User: The target is a four helix bundle protein from Chitinophagaceae.

Target sequence: MFLKLNHQKLDVYDASQRLVFECYKLCKSLPPEERFGMISQVRRAALSIHLNISEGASRKSQTERKRYYEIARGSIVELDASLDVANSLNYIRKEDISDLGKAIIRCFQILSGLMR

Starting antibody Fv, each chain numbered sequentially: VH: EVQLQESGPSLVKPSQTLSLTCSVTGDSITSSFWSWIRKFPGNKLEYMGYISFSGKTLYHPSLKSRISITRDTSKNQHYLQLSSVTTEDTATYYCANREDFYWGEGTLVTVSA VL: DIVLTQSPATLSVTPGDSVSLSCRASQSVDNMLHWYQQKSHESPRLLIKYADDLESGIPSRFSGSGSGTDFTLSINSVETEDFGMYFCQQNYDRLSTFGGGTKLEIK

Predicted starting complex, target first:
């Protein structure tokens, strides 16, 4: 926001911001009893993705960048698994969160490529 | 199936504003980033800019004083305006989906007196 | 801006030859490098995304390799339909850029 660093110029920065936006939108459709359960976990995973991408992109060492990107990709897997549970509990339907699904797949593809 | 179609005048006079429409079918324009790209005579491609899912824009620095990319989400369209055109703006103009790499058919715009 | 330099500018071959096209970036773009084919009067067609990921529906004779600054598009056994222009594109930055192109033409 206030720092004008190279990571803010990157496409992956925007892609992960999009993912966070879609996750917070999804949480509005989860039941209130999940406030400190699934809602908390989804929000934490979403922010972890964006924050680790931002941290990784700021590192000069390729080895350190890949380490942060791996953490971010792991948080994407956690997020996707949480959505499977939400679907099984009938909180959501897969077809109603297609934009979130697209954002997940995109970030996963980008991160997987960056880590090679 | 996602389809992108450019439309607008094929002939524009110098100093006027070039205005183009990209009509998107098969996808929502709030679900992705949408680019404008032009191809000059001689096969040089220039990325002009995009409009994001949230309506934020990025413009090529050389165009920043003359370019505007806007959208109408109710019509599922986004628009390119390029003011104060010269003959050097003669090009084929494409709209594209930045994330999925779909391109429209392109439209040739000639700037001539 | 990230400059992409493609070489050679023109490549003359006979059908059946195998060829390699080069794209060099002025700074690292990691794997965020994509390859397109464009024939006369057509829109660019995506061949390879993210340096080496073959797009669905593209023949397996096309392949991509490289990362960082040096990228290669390979065509094994060129077919007559492969003649045309080839462009690389980076979107590592929000401001995307394209290479100058390589024309693949019949010898």
């Amino acid at each position: 926001m206030f720092l004008k660093l190279n990571h803010q110029k990157l496409d992956v920065y925007d892609a992960s911001q999009r993912l966070v936006f879609e996750c917070y939108k999804l949480c509005k459709s989860l039941p209130p009893e999940e406030r400190f359960g699934m809602i908390s976990q989804v929000r934490r995973a979403a922010l972890s993705i964006h924050l680790n991408i931002s941290e990784g992109a700021s590192r000069k060492s390729q080895t350190e960048r890949k380490r942060y990107y791996e953490i971010a990709r792991g948080s994407i897997v956690e997020l996707d698994a949480s959505l499977d549970v939400a679907n099984s509990l009938n909180y959501i339907r897969k077809e109603d969160i297609s934009d979130l699904g697209k954002a997940i797949i995109r970030c996963f593809q980008i991160l997987s490529g960056l880590m090679r | 199936e996602v389809q992108l179609q450019e439309s607008g005048p094929s002939l524009v006079k110098p100093s006027q504003t070039l205005s183009l429409t990209c009509s998107v079918t098969g996808d929502s324009i709030t679900s992705s980033f949408w680019s404008w790209i032009r191809k000059f005579p001689g096969n040089k491609l220039e990325y002009m800019g995009y409009i994001s899912f949230s309506g934020k824009t990025l413009y090529h620095p050389s165009l920043k004083s003359r370019i505007s990319i806007t959208r109408d989400t109710s019509k599922n369209q986004h628009y390119l305006q390029l003011s104060s055109v010269t003959t050097e703006d003669t090009a084929t103009y494409y709209c594209a989906n930045r994330e999925d790499f779909y391109w429209g058919e392109g439209t040739l715009v000639t700037v001539s007196a | 801006d990230i400059v992409l330099t493609q070489s050679p500018a023109t490549l003359s071959v006979t059908p059946g030859d195998s060829v390699s096209l080069s794209c060099r970036a002025s700074q690292s773009v990691d794997n965020m490098l994509h390859w397109y084919q464009q024939k006369s009067h057509e829109s660019p067609r995506l061949l390879i995304k993210y340096a080496d990921d073959l797009e669905s529906g593209i023949p397996s004779r096309f392949s991509g390799s490289g990362s960082g600054t040096d990228f290669t598009l390979s065509i094994n056994s060129v077919e007559t339909e492969d003649f045309g222009m080839y462009f690389c594109q980076q979107n590592y930055d929000r401001l995307s850029t394209f290479g100058g192109g390589t024309k693949l033409e019949i010898k």

Reply: All structures and binding changes discussed here are computed predictions, not measurements.

User: What does HC D100Q with LC Y92M do?

Reply: It is expected to reduce affinity, so the starting design remains the current lead. Neither design has a reliably modelled pose, so contacts cannot explain why.

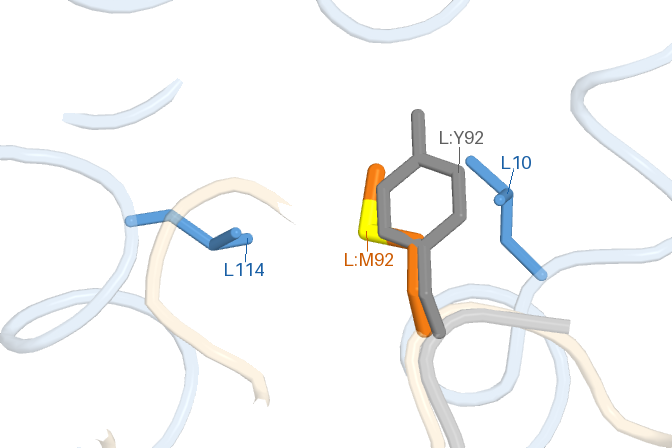
LC Y92M with target L10 and L114, showing the old side chain in gray, the new one in orange and target residues in blue. Only one of the repeated predictions is pictured each time, with dashes for its possible hydrogen bonds; the discussion ignores those that don't recur across predictions.

User: What about LC M32I?

Reply: This variant ranks worse and is dropped. It puts a branched side chain in CDR-L1, but the pose remains too uncertain to interpret.

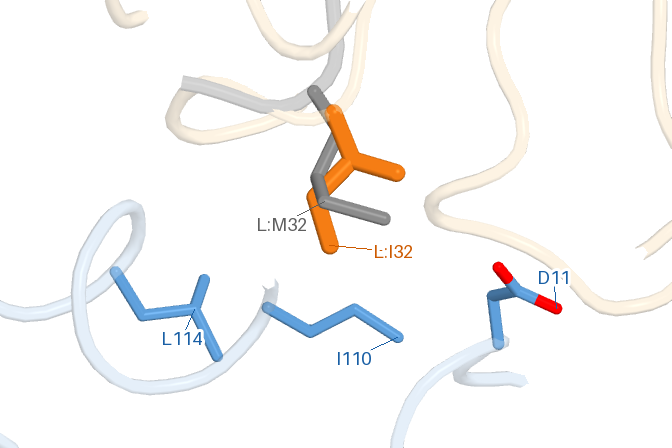
LC M32I with target D11, I110 and L114.

User: And LC D93E?

Reply: It comes out ahead in the prediction and becomes the current lead. A credible pose now emerges, with the longer CDR-L3 acid just grazing target K9 and D11. Such faint contact does not explain the gain.

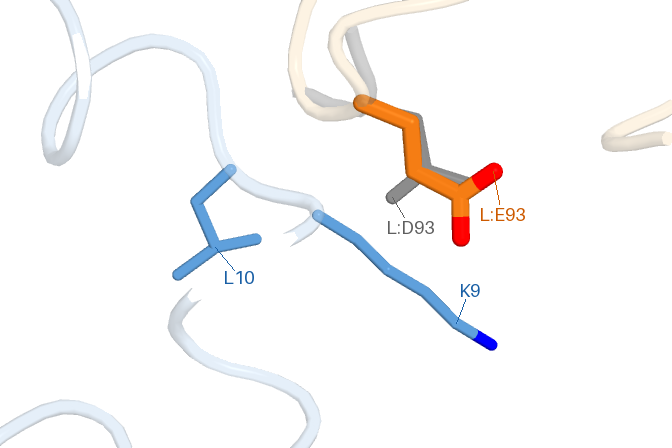
LC D93E beside target K9 and L10.

User: How do LC D53W and LC Y92P fare?

Reply: They bring a large predicted loss. In the current lead, LC D53 hydrogen-bonds to target Q109, while LC Y92 rests against target L10 and pairs backbones with D11. The variant has no dependable pose. Proline lacks an amide hydrogen and may disrupt that pairing, though the bulky tryptophan could also be responsible.

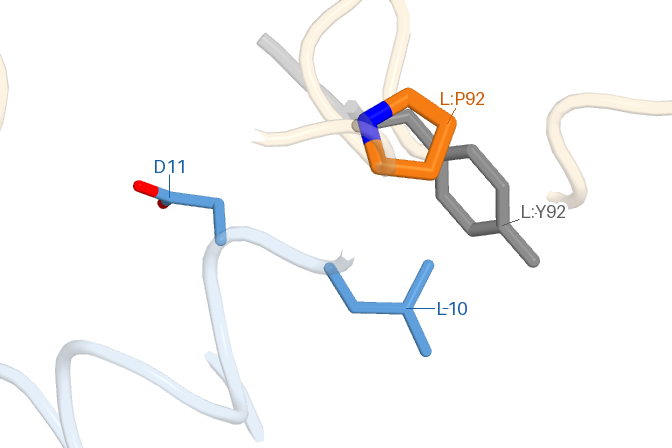
LC Y92P with target L10 and D11.

User: What happens with HC D27E and HC Y50K?

Reply: The pair comes out behind in the prediction. Beforehand, HC D27 forms a salt bridge with target K102 near the like-charged D99, and HC Y50 hydrogen-bonds to target D14. Afterward the placement is uncertain, and neither mutation can be singled out.

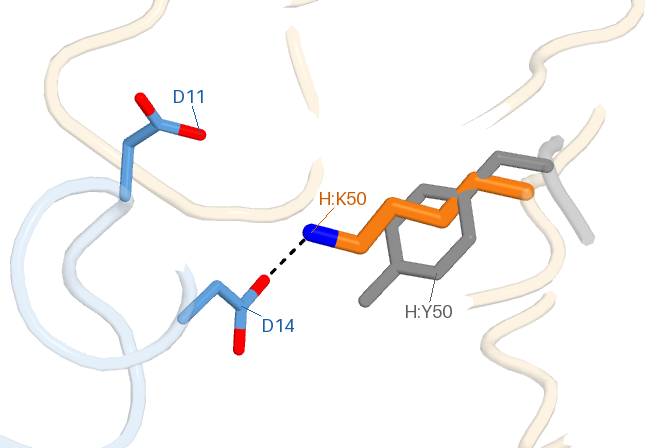
HC Y50K with target D11 and D14.

User: And HC S32G with LC N91S?

Reply: These are expected to enhance affinity, and both are carried forward. Before and after, HC position 32 only brushes target R18, and LC position 91 target D11. Elsewhere, HC R98 gains a salt bridge with target D14, HC S31 bonds to target R18 through its side chain instead of its backbone, and LC Y50 loses packing against target I110. The smaller residues may help indirectly by letting the loops resettle.

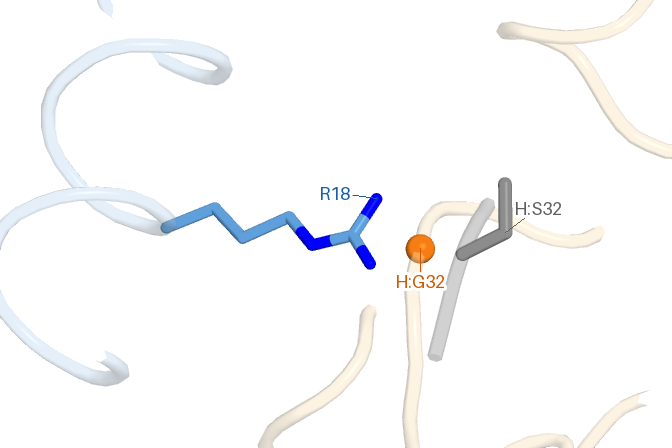
HC S32G beside target R18.

User: What about HC G32L with LC E93S?

Reply: This variant ranks far worse. Both original residues make only glancing contact, HC G32 with target R18 and LC E93 with target K9 through D11, yet the pose becomes unreliable. Loop shape may matter, but direct contacts give no explanation.

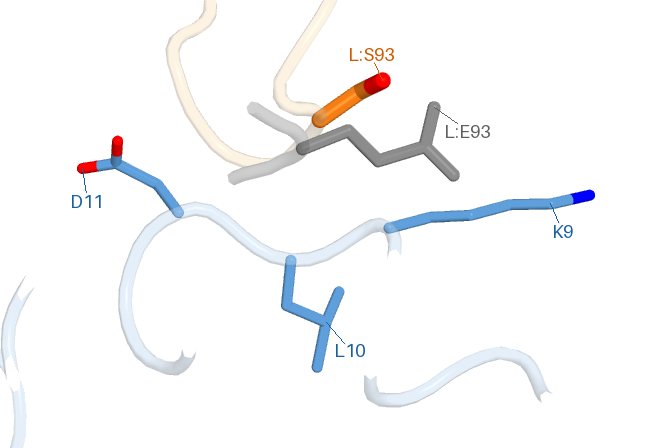
LC E93S with target K9, L10 and D11.

User: What do LC N31G and LC M32I do together?

Reply: They give a predicted gain and join the current lead. LC position 31 trades packing against target G113 for a backbone-to-backbone hydrogen bond, and LC position 32 extends its packing from target I110 to G113 and L114 as well. Salt bridges from HC R98 to target D14 and HC D100 to target K102 disappear. Since LC M32I alone ranks worse in the starting design, its value probably depends on context, perhaps on glycine letting the loop approach the helix.

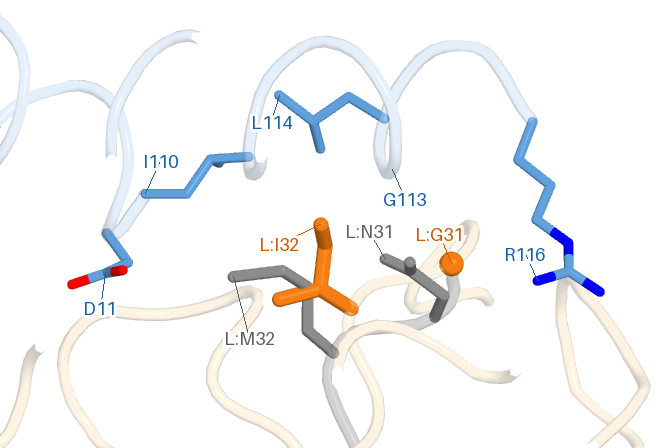
LC N31G and LC M32I with target I110, G113 and L114.

User: How does LC A51L do?

Reply: Predicted affinity is essentially unchanged, so alanine stays. Leucine lies against target R116, which alanine hardly reaches, but this added CDR-L2 contact brings no evident benefit.

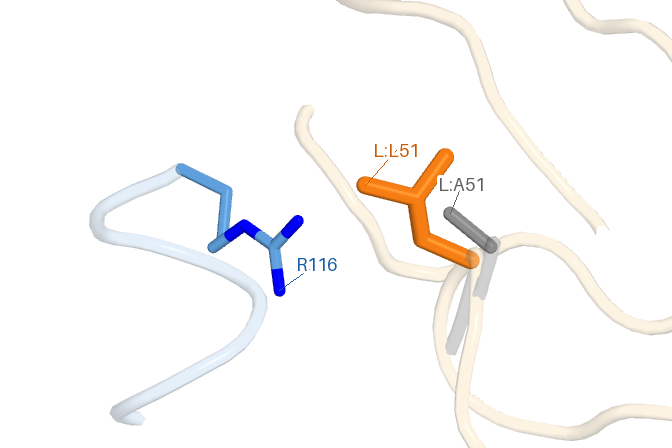
LC A51L beside target R116.

User: And HC F33Q with HC E99W?

Reply: The variant ranks about level and is not kept. HC position 33 exchanges packing against target D14 and R18 for a hydrogen bond to D14. In CDR-H3, tryptophan gives up the salt bridge to target R18, but adds packing against D11, D14 and A15 and a hydrogen bond to D11. Gains and losses may cancel.

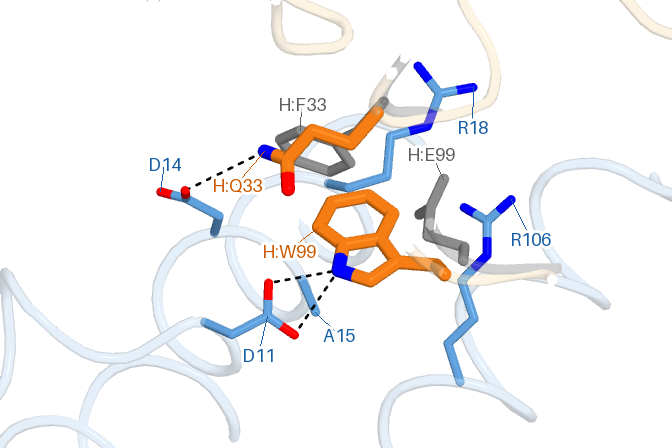
HC F33Q and HC E99W with target D11, D14, A15, R18 and R106.

User: What about LC D52E with LC Y92N?

Reply: They are expected to reduce affinity sharply. LC E52 preserves the salt bridge to target R116, and LC N92 the backbone bond to target D11, but the tyrosine's packing against target L10 and L114 vanishes. Uncovering those leucines is the likeliest cause, though the mutations are not separated.

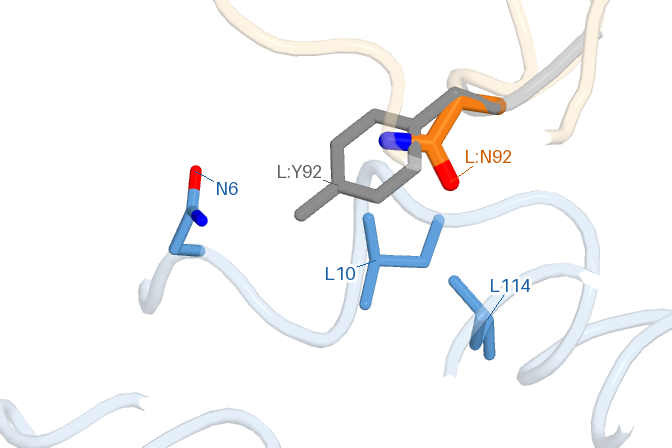
LC Y92N with target N6, L10 and L114.

User: How do HC F53P and HC E99Q fare?

Reply: The result is a predicted loss. Proline in CDR-H2 still meets target R18 but no longer F21. Glutamine retains contact with target R106 while losing both packing and the salt bridge with R18, and HC S31 also loses its bond to that arginine. The missing aromatic contact and charge pair could both contribute.

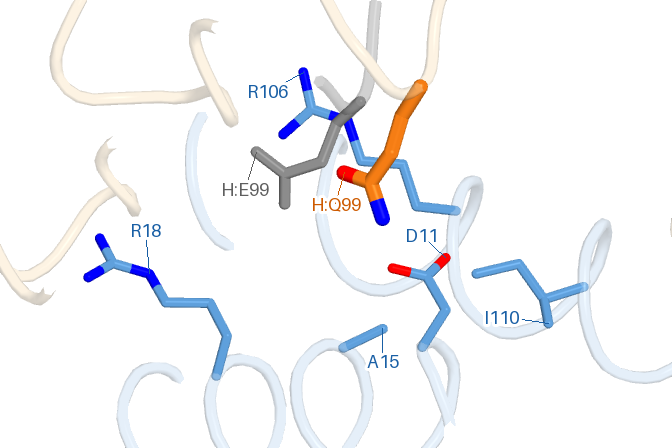
HC E99Q with target residues including R18 and R106.

User: And LC A51D with LC E93D?

Reply: This pair ranks worse. LC D51 gains a salt bridge to target R116, while LC position 93 still only skims target K9 through D11. The contacts do not explain the loss, although it is consistent with undoing the earlier LC D93E gain.

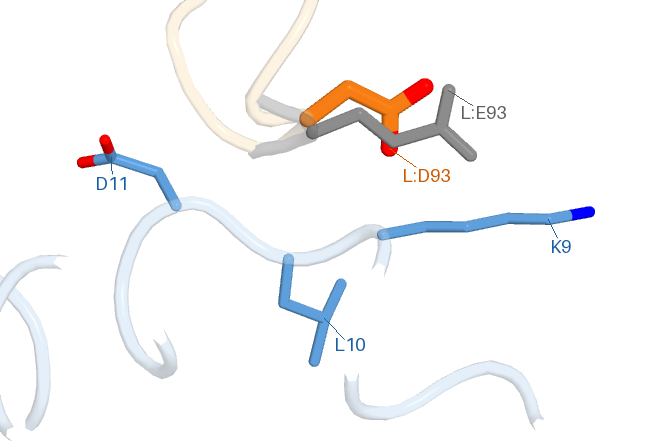
LC E93D with target K9, L10 and D11.

User: What does LC D30F do?

Reply: It ties, roughly, in the prediction, and the current lead stands. Either side chain leans on target L114, and HC D100 regains its salt bridge with target K102. An aromatic ring seems unnecessary here.

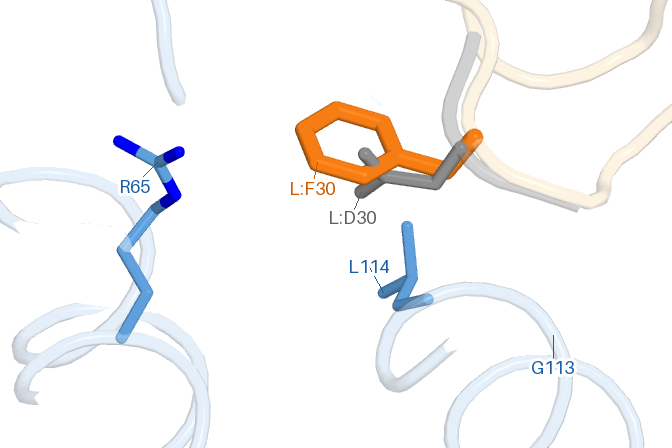
LC D30F with target R65, G113 and L114.

User: And LC K49R?

Reply: Little change in affinity is expected, so lysine stays. This framework position keeps its positive charge and its marginal contact with target Q109.

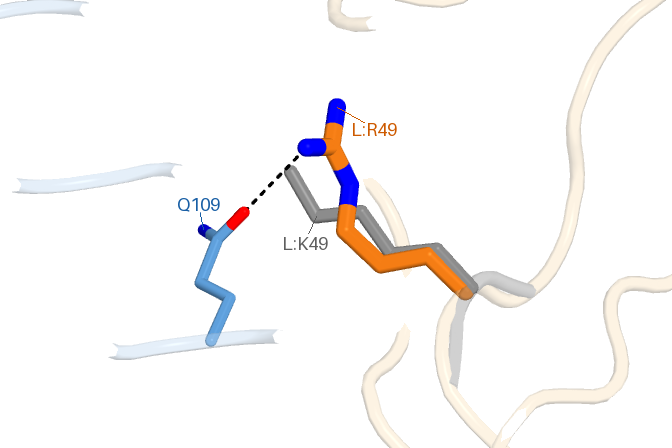
LC K49R beside target Q109.

User: What happens with LC G31W and LC R94T?

Reply: They come out far behind in the prediction. Tryptophan lies against target G113 and R116 but loses glycine's backbone bond to G113. Threonine still bonds to target K9, yet gives up arginine's salt bridge to target D14 and hydrogen bond to the Q8 backbone. Added packing apparently cannot replace these polar links.

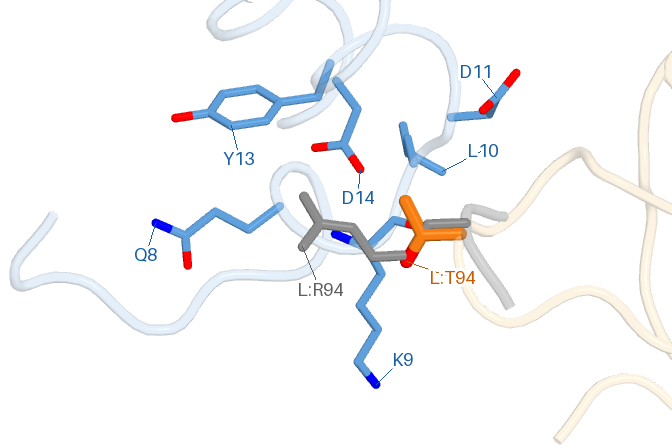
LC R94T with target residues including Q8, K9 and D14.

User: How about LC I32R?

Reply: A large predicted loss follows. Arginine gains a salt bridge to target D11 and still meets I110, but packing against G113 and L114 disappears, along with the neighboring LC G31 backbone bond. This single mutation suggests that a close nonpolar fit matters more here than an extra charge pair.

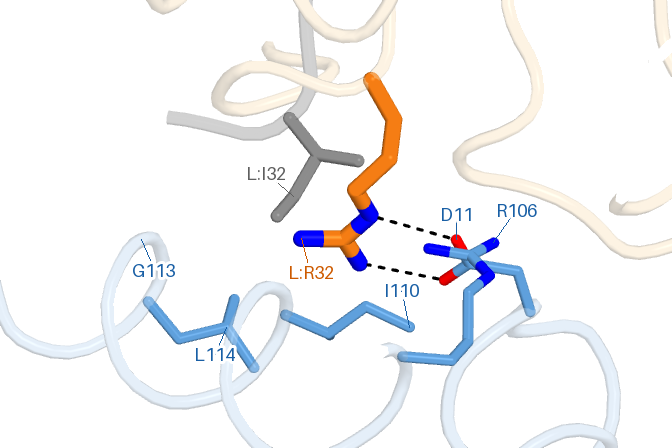
LC I32R with target D11, I110, G113 and L114.

User: And LC D30L with LC R94F?

Reply: The variant ranks far worse and cannot be placed reliably. LC D30 originally contacts target L114, and LC R94 engages target Q8, K9 and D14. Because LC position 30 tolerates phenylalanine, losing the arginine is the more plausible cause.

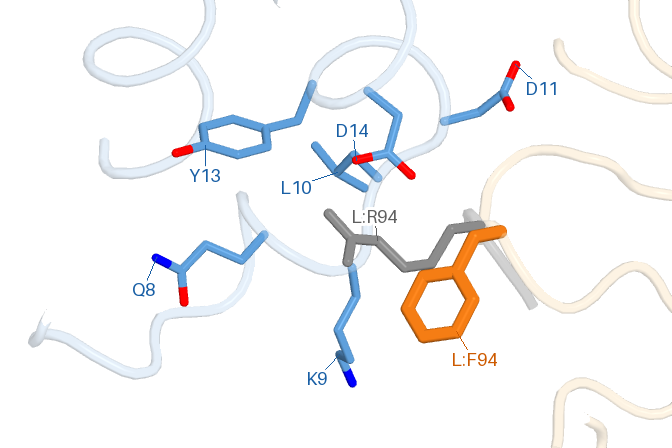
LC R94F with target residues including Q8, K9 and D14.

User: Which design is best overall, and what does this target want from a binder?

Reply: The best carries HC S32G with LC N31G, M32I, N91S and D93E. It ranks far better than the start, and its interface is predicted with moderate confidence.

Final sequence: VH: EVQLQESGPSLVKPSQTLSLTCSVTGDSITSGFWSWIRKFPGNKLEYMGYISFSGKTLYHPSLKSRISITRDTSKNQHYLQLSSVTTEDTATYYCANREDFYWGEGTLVTVSA VL: DIVLTQSPATLSVTPGDSVSLSCRASQSVDGILHWYQQKSHESPRLLIKYADDLESGIPSRFSGSGSGTDFTLSINSVETEDFGMYFCQQSYERLSTFGGGTKLEIK

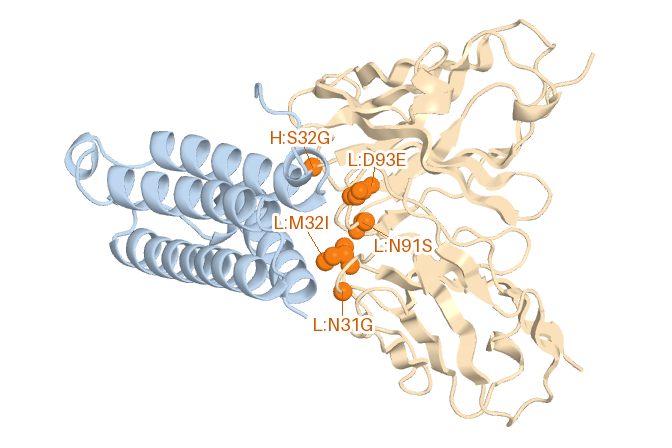
The final complex, with the target pale blue, the binder pale orange and side chains that differ from the start as orange spheres.

The predictions favor nonpolar cover over target L10, I110 and L114, supplied by branched LC I32 and aromatic LC Y92, with tiny LC G31 bonding to the target G113 backbone. They also favor complementary charges nearby: LC R94 at target D14, HC R98 at target D11 and LC D52 at target R116, though no variant isolates these pairs. Aromatic HC F53 covers target R18 and F21, while HC E99 pairs with target R18 but can give way to tryptophan alongside HC F33Q. At the margins, the preference is for glutamate at LC 93 and, jointly, small residues at HC 32 and LC 91.

The predictions argue against arginine at LC 32 and, on the evidence of paired mutations, against bulk at LC 31 or HC 32 and replacing LC Y92 or LC R94. Extra hydrophobic bulk at LC 30 or LC 51 brings no predicted gain.